# Designing a minibinder for the lysine loop of glycine cleavage H protein

One lysine stands out on the glycine cleavage system H protein: the conserved residue, perched on a loop, that carries a lipoyl group in this family. Our target is the version from a Chlamydiota bacterium, and a 68-residue minibinder lays two helices across that loop and the neighbouring acidic strands.

Target sequence: MKYTESHEWVSIDGDHAIVGISNYAQKELGEIVYIELPRIGHQIRANEEAVVIESSKAAADIYSPMSGEITEVNKLLAKSPEKVNQSAEKEGWLFKLKITHPPEYEKLMDEAAYLSFIGDVETT

Starting binder: GPIRYILEVEKDRAGVVHIYLEADRPATMAERKAIGEVFLQRLHELGVTDVDLMRRAFAEFYDLLDQQ

Backbone model:
């Protein structure tokens, strides 16, 4: 599993990637009230806006970590957006894509680098 | 050019949120987020703090956006 500086995670599953937000990100957003998921079949580029999350405090854009075609969305989130608060890095996954540019994964932070990154953000 | 829309949000004596939304065209993803931020501000101004009420209100708000 790897992470972006904007707090998305990505996990590789064969030729597909699974994307969500980090546990740090859901804590910063607060209670999630609505999630706008991408359309299945949409071709997305790395760093393109994919999801909008509405919390009780603010709206946030969620960017795709990798380029690909959207193949699946987590339909549980339509009725239960709080699943992201409860299990951001497991059951609260947002979407899946078929990978079109695999080298993009190698540029992302591993977990150790990400934990160091958010440690620095919290102390500044 | 910029989307033109009317958004009116009221809370009745029973605490039920009423939403009116019309737009001159379908909103883009960025415009949906921006209008959603206005909607959240209106809920706060009305004293809506209950998360379950916010979830129902946002579900209705996005349904109305989809109908434009």
């Amino acid at each position: 599993m790897k992470y972006t500086e904007s707090h998305e995670w990505v996990s590789i599953d064969g030729d597909h990637a699974i994307v969500g937000i980090s546990n740090y990100a859901q804590k910063e957003l607060g209670e999630i009230v609505y999630i706008e998921l991408p359309r299945i079949g949409h071709q997305i580029r790395a760093n393109e806006e994919a999801v909008v999350i509405e919390s009780s405090k603010a709206a946030a854009d969620i960017y795709s970590p990798m380029s690909g075609e959207i193949t699946e969305v987590n339909k549980l989130l339509a009725k239960s957006p709080e699943k992201v608060n409860q299990s951001a890095e497991k059951e609260g996954w947002l979407f899946k894509l078929k990978i079109t540019h695999p080298p993009e994964y190698e540029k992302l932070m591993d977990e150790a680098a990400y934990l160091s990154f958010i440690g620095d953000v919290e102390t500044t | 050019g910029p989307i033109r829309y009317i958004l009116e949000v009221e809370k009745d004596r029973a605490g039920v949120v009423h939403i009116y939304l019309e737009a001159d065209r379908p909103a883009t993803m960025a415009e949906r987020k921006a209008i959603g931020e206005v909607f959240l501000q209106r809920l706060h101004e009305l004293g809506v703090t209950d998360v379950d009420l916010m979830r129902r209100a946002f579900a209705e708000f996005y349904d109305l956006l989809d109908q434009q």

In the starting design, the binder's first helix runs from the target's Glu49 and Asp61 to the loop around Lys57, while the second covers the target's Val33 and Tyr34. A script picks the changes, and each candidate is built on the current lead and compared with it. All structures and shifts in binding here are computed, and none has been confirmed by measurement.

## M29K

Relative to the starting design, M29K makes the predicted interaction stronger. The binder's Met29, on the first helix, rests against the target's Glu49 through Val52. Lysine trades that packing for hydrogen bonds to the backbone of Glu49 and Ala50, and its positive charge probably suits the acidic surroundings. This becomes the current lead.

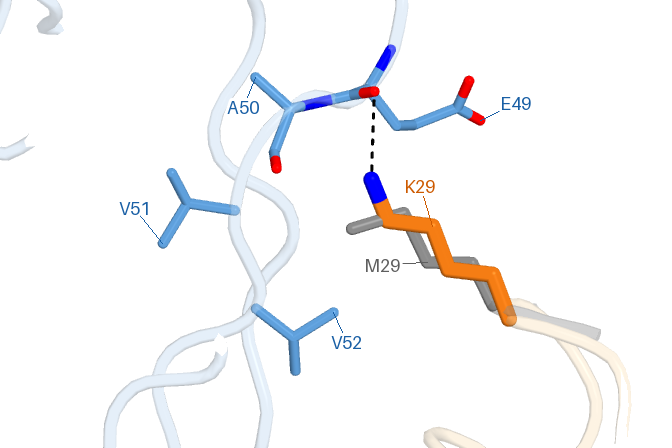
M29K beside the target's Glu49 through Val52, with the old side chain gray, the new one orange and target residues blue. Dashes in these pictures mark polar contacts in a single prediction; some don't hold up in repeat predictions, and the text doesn't count them.

## R32H/G36I/E37A/L40Q

In predicted binding, the R32H/G36I/E37A/L40Q variant is badly impaired. All four changes lie on the first helix. His32 loses arginine's salt bridge to the target's Glu36, and Gln40 swaps leucine's packing on the lysine loop for a hydrogen bond to the Ser55 backbone. Positions 36 and 37 make little contact either way. The lost bridge is a plausible cause, though it isn't tested alone.

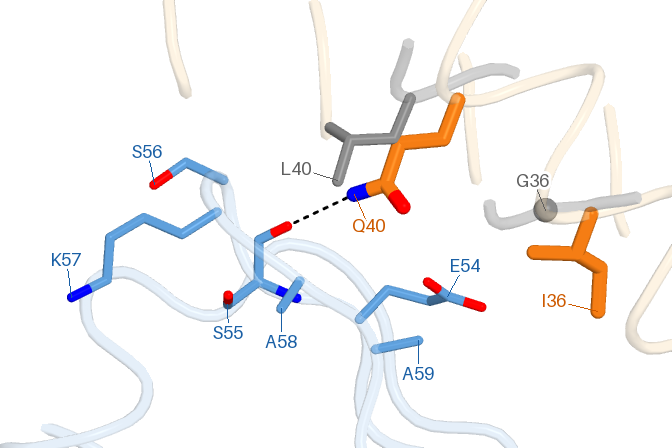
L40Q and G36I near the target's Glu54 through Ala59.

## K29Y/L40Q/V51K/F58L

Next comes K29Y/L40Q/V51K/F58L, spanning both helices, and the computed outcome is a steep decline. No reliable bound arrangement emerges, so only the old contacts can guide us. The changes disturb Lys29's backbone bonds, Leu40's hold on the loop, Val51's contact with the target's Glu31, and Phe58's seat on the target's Val33, Tyr34 and Glu54.

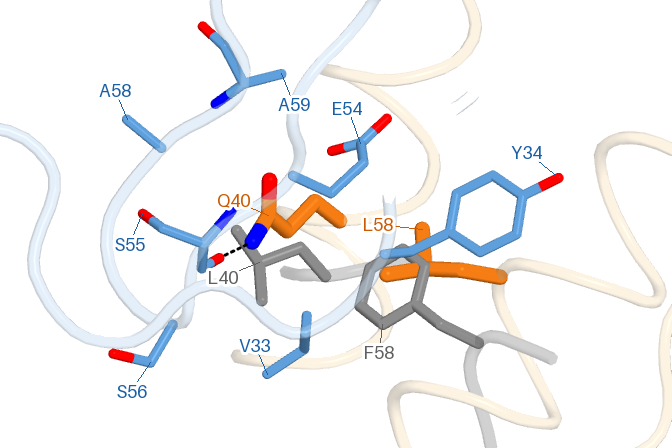
L40Q and F58L with the target's Val33, Tyr34 and Glu54 and nearby loop residues.

## K33R/A34R/E37R/M54I

At a glance, K33R/A34R/E37R/M54I seems to hurt predicted binding severely. In the current lead, the binder's Lys33 forms a salt bridge with the target's Asp61, and Met54, on the second helix, leans on the target's Val33 and Ser56. Ala34 and Glu37 hardly take part. The variant finds no convincing placement, so added positive charge is no guarantee even on an acidic surface.

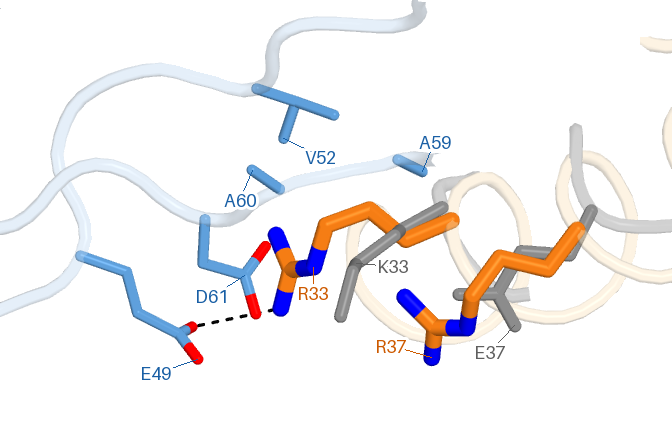
K33R and E37R near the target's Glu49, Val52 and Asp61.

## L40R

Put simply, L40R is predicted to leave the binder sticking about as tightly as before. Arginine keeps leucine's contact with the target's Lys57 and Ala58, gives up Ser56 and adds a salt bridge to Glu54. The gain and loss may roughly cancel, and the current lead keeps leucine.

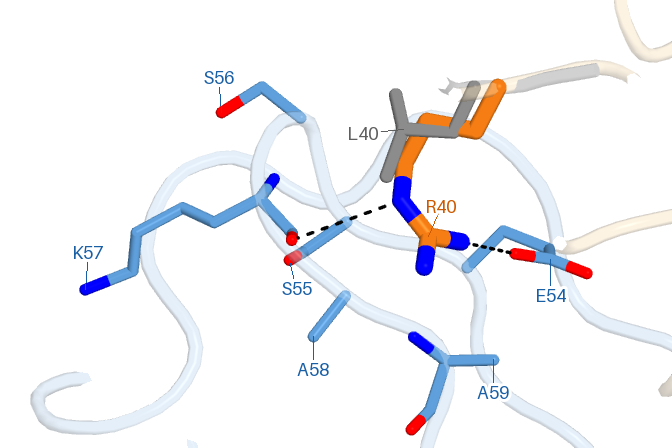
L40R beside the target's Glu54 through Ala59.

## K33N/V51Y/F58L/Y62V

The K33N/V51Y/F58L/Y62V variant's modelled engagement with the target likely fades sharply, and its position becomes uncertain. Asparagine lacks the charge that Lys33 offers the target's Asp61. On the second helix, Val51 grows bulkier, and the rings of Phe58 and Tyr62 no longer cover the target's Tyr34 and Glu54. Any of these could matter.

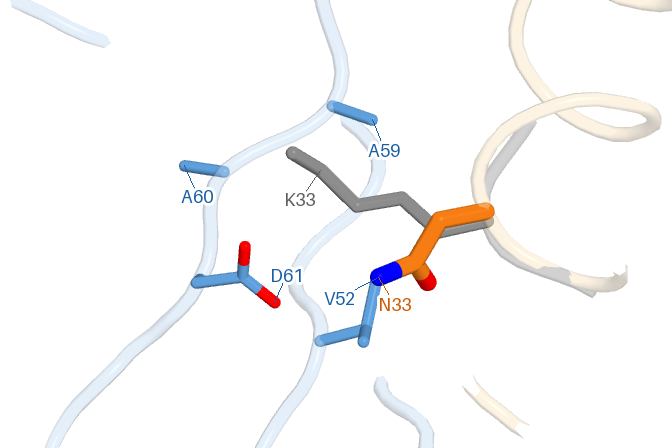
K33N, with the variant overlaid on the earlier design's pose, near the target's Val52 and Asp61.

## D52E

Relative to the current lead, D52E makes the predicted interaction neither stronger nor weaker. This second-helix position has no lasting contact with the target as either acid, so the extra length appears to matter little. Aspartate stays.

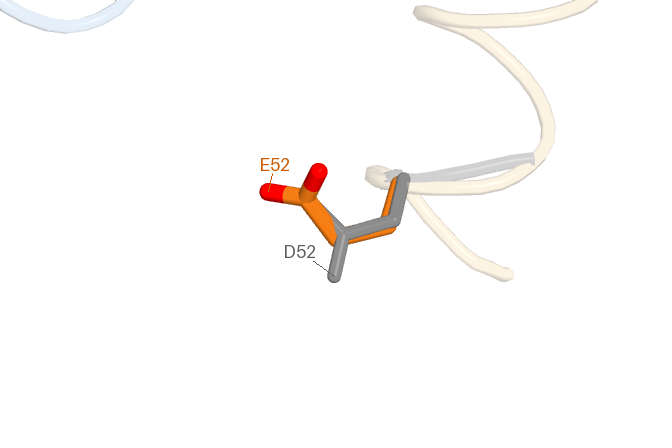
D52E, with no target residue close enough to draw.

## K33A

As far as predicted binding goes, the K33A variant is heavily impaired. The binder's Lys33 lies along the target's Val52, Ala59 and Ala60 and pairs its charged tip with Asp61. Alanine offers neither reach nor charge, and this change alone leaves the model without a dependable complex.

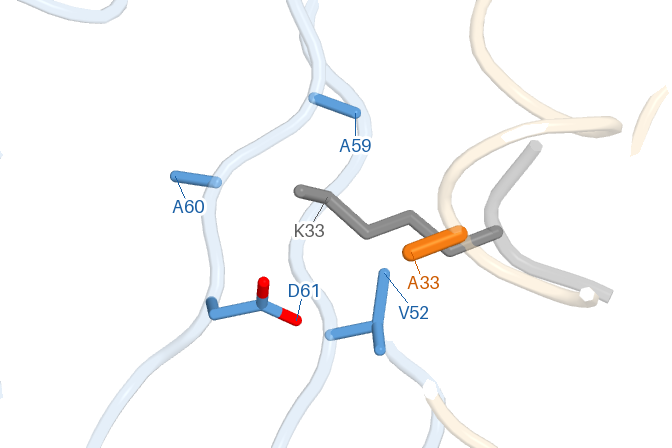
K33A facing the target's Val52, Ala59, Ala60 and Asp61.

## Y62N

The binder takes Y62N, and the expected outcome is a decline. Tyr62, on the second helix, packs against the target's Tyr34 and Glu54 and hydrogen-bonds to the latter. Asparagine retains only the Tyr34 contact. It can form hydrogen bonds, but is probably too short to reach the glutamate.

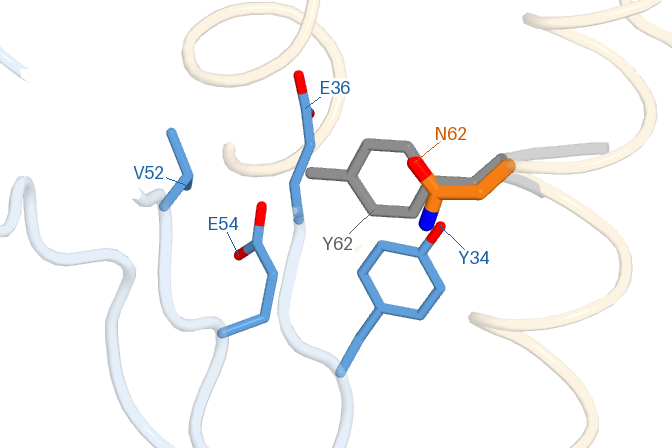
Y62N near the target's Tyr34, Glu36, Val52 and Glu54.

## K33W

A quick look at K33W suggests it hurts predicted binding greatly. Tryptophan has ample surface for packing but no charge for the target's Asp61, and no trustworthy pose results. Taken with alanine, this suggests that the position needs lysine's slender shape, its charge, or both.

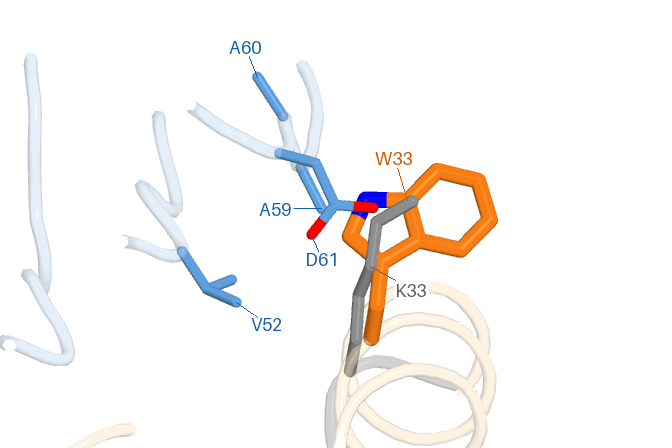
K33W facing the target's Val52, Ala59, Ala60 and Asp61.

## K33R/F58Q/A59V/Y62L

In short, K33R/F58Q/A59V/Y62L makes the modelled binder stick far less tightly. Arginine preserves the charge at position 33, while the other changes remodel the second-helix face over the target's Tyr34 and remove both its rings. The binder's placement is unresolved, and the arginine's own effect cannot be separated from the rest.

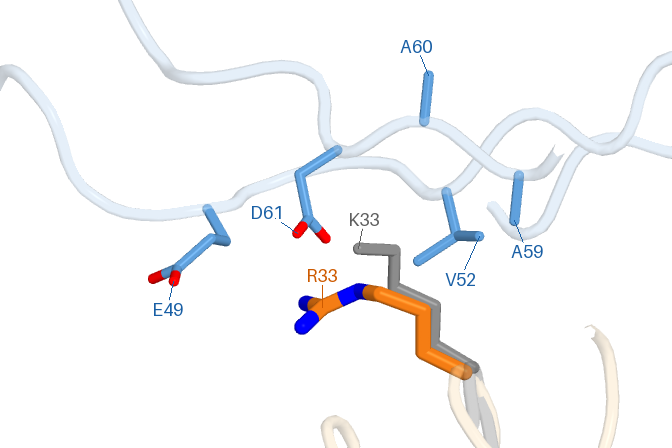
K33R, with the variant laid onto the earlier design's pose, near the target's Glu49 and Asp61.

## K29F/L40T/M54Q/F58V

The K29F/L40T/M54Q/F58V variant's predicted engagement likely falls away steeply, leaving no credible binding geometry. Phenylalanine cannot make Lys29's hydrogen bonds to the target backbone. The other replacements are smaller or more polar than Leu40, Met54 and Phe58, which pack around the target's Val33 and lysine loop. The blame cannot be divided among them.

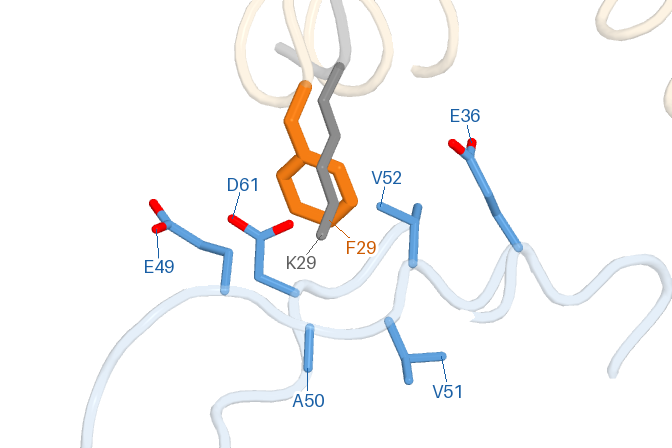
K29F near the target's Glu36, Glu49 through Val52, and Asp61.

## R55I

Against the current lead, R55I makes the predicted interaction much weaker. From the second helix, Arg55 forms a salt bridge with the target's Glu82, hydrogen-bonds to the Ile32 backbone and packs on Val33 and Pro81. Isoleucine can supply neither polar interaction, and the model no longer settles on a pose. The arginine looks like an anchor.

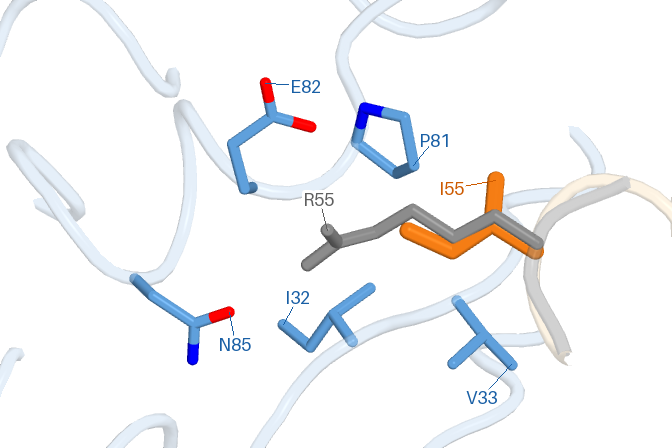
R55I, with the variant superimposed on the earlier design's pose, near the target's Ile32, Val33, Pro81 and Glu82.

## V16R/V38A/L40R/Q67R

For predicted binding, the V16R/V38A/L40R/Q67R variant is improved. Arg40 bridges to the target's Glu54 and hydrogen-bonds to the backbone of Ser55 and Ala58. The binder's Lys33 gains a salt bridge to the target's Glu49 but sheds some packing, and Lys29 loses its bond to Ala50.

Positions 16 (on a strand), 38 (first helix) and 67 (second helix) make no steady target contact. Since L40R alone is about neutral, they may help indirectly, perhaps through overall charge or helix positioning. All four changes enter the current lead.

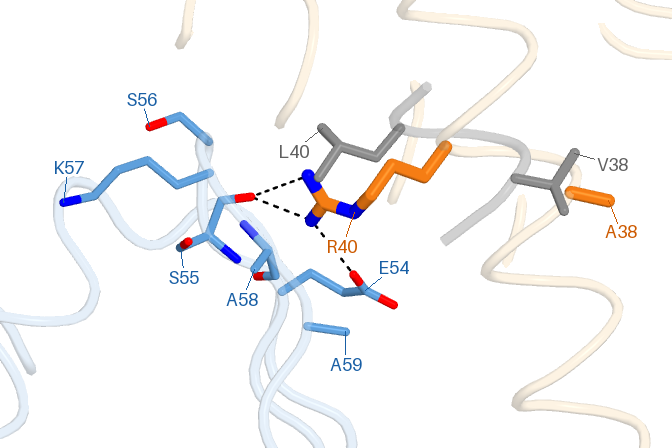
L40R and V38A with the target's Glu54 through Ala59.

## G36A

Now the binder receives G36A, and the computed result is an improvement. Alanine just brushes the target's Glu54, where glycine has no stable contact. That seems too little to explain the gain, but alanine favors helices and may steady the one carrying Lys33 and Arg40. The change carries forward.

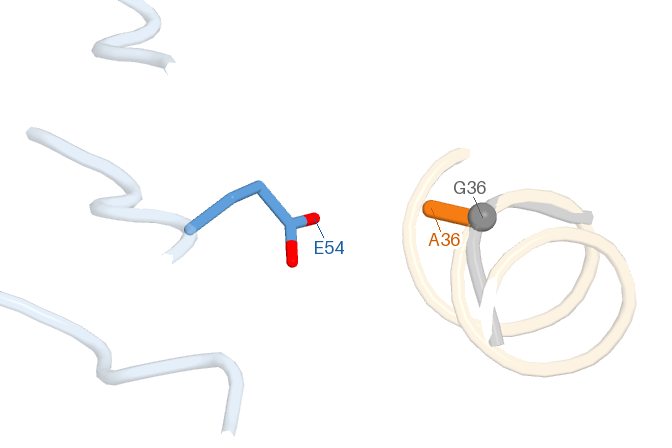
G36A beside the target's Glu54.

## R40Y

On a quick pass, R40Y seems to hurt predicted binding badly. Tyrosine still hydrogen-bonds to the target's Ser55 and Ala58 backbone and packs on the loop, but the Glu54 salt bridge and a Ser56 backbone bond are gone. Charge may not be the whole story, since leucine matched arginine earlier. The rigid ring may also fit poorly.

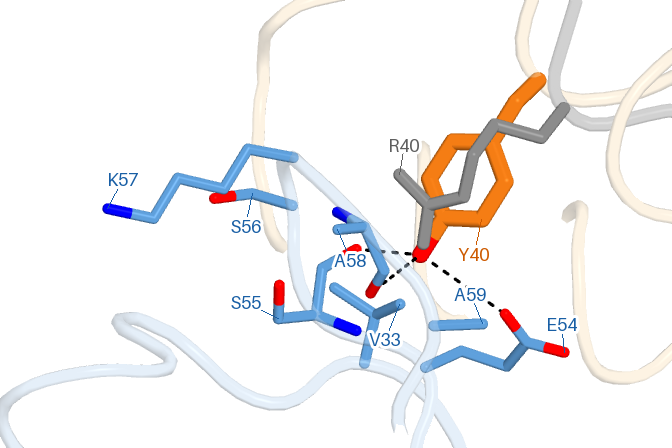
R40Y near the target's Val33 and Glu54 through Ala59.

## Y62I

Simply put, Y62I is expected to make the binder stick much less tightly. Like asparagine, isoleucine keeps the target's Tyr34 and loses Glu54. Elsewhere, the binder's Arg40 drops some backbone bonds and Met54 leaves the target's Val33. Both replacements point to tyrosine's reach to Glu54 as important.

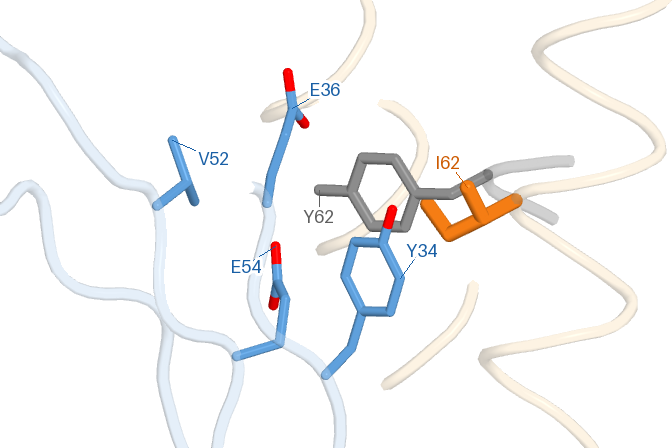
Y62I near the target's Tyr34, Glu36, Val52 and Glu54.

## R40Q/H44R/A59E/Y62G

The R40Q/H44R/A59E/Y62G variant's computed engagement likely fades a great deal. Gln40 keeps only a bond to the target's Ser55 backbone, and Arg44, further along that helix, merely grazes Ser56. Glu59 touches the target's Lys79 in place of Tyr34, which Gly62 scarcely reaches. Positions 40, 58 and 62 all lose the target's Glu54, a plausible cause that these combined changes cannot prove.

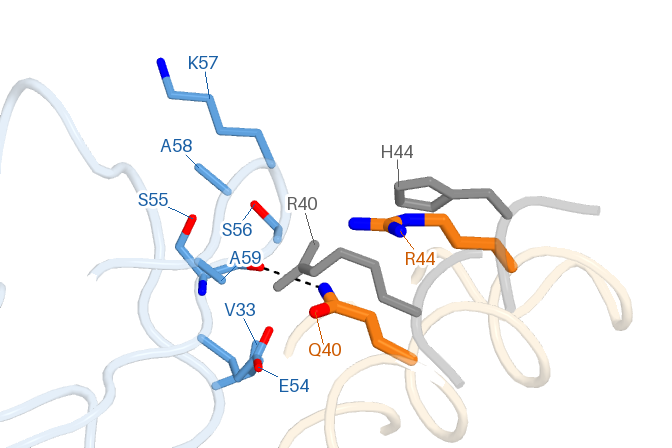
R40Q and H44R near the target's Val33 and Glu54 through Ala59.

## What this target wants

The best design combines V16R/M29K/G36A/V38A/L40R/Q67R. It is predicted to bind far better than the start, with a confidently modelled interface.

Final binder: GPIRYILEVEKDRAGRVHIYLEADRPATKAERKAIAEAFRQRLHELGVTDVDLMRRAFAEFYDLLDRQ

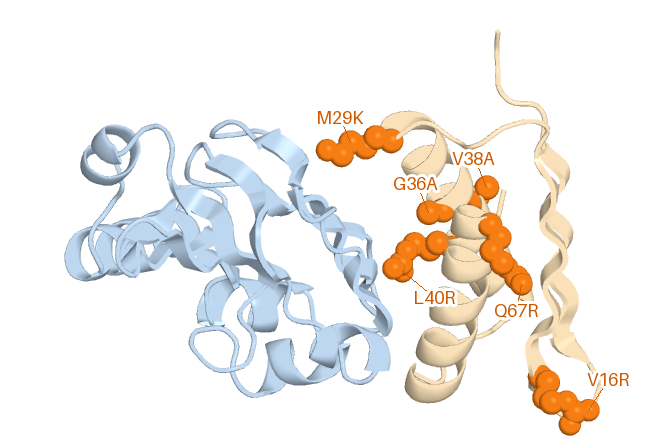
The final complex, with the target pale blue, the binder pale orange and side chains that differ from the start as orange spheres.

The predictions favor long, positive side chains aimed at particular acids and backbone groups. On the binder's first helix, Lys29 meets the target's Glu49 backbone, Arg32 pairs with Glu36, Lys33 with Glu49 and Asp61, and Arg40 with Glu54 and the loop backbone. Alanine is preferred to glycine at binder position 36.

On the second helix, they favor Arg55 for the target's Glu82 and Ile32, and Tyr62 for its Tyr34 and Glu54. The binder's Val51, Met54, Phe58 and Ala59 supply nonpolar packing around the target's Glu31, Val33 and Tyr34, though none is tested alone.

The clearest things to avoid are uncharged replacements for Lys33 or Arg55, tyrosine at position 40, and shorter side chains at 62. Rewriting several contact residues at once also fares poorly throughout. One possible repulsion remains unexplored: the binder's Asp66 sits close to the target's Glu36.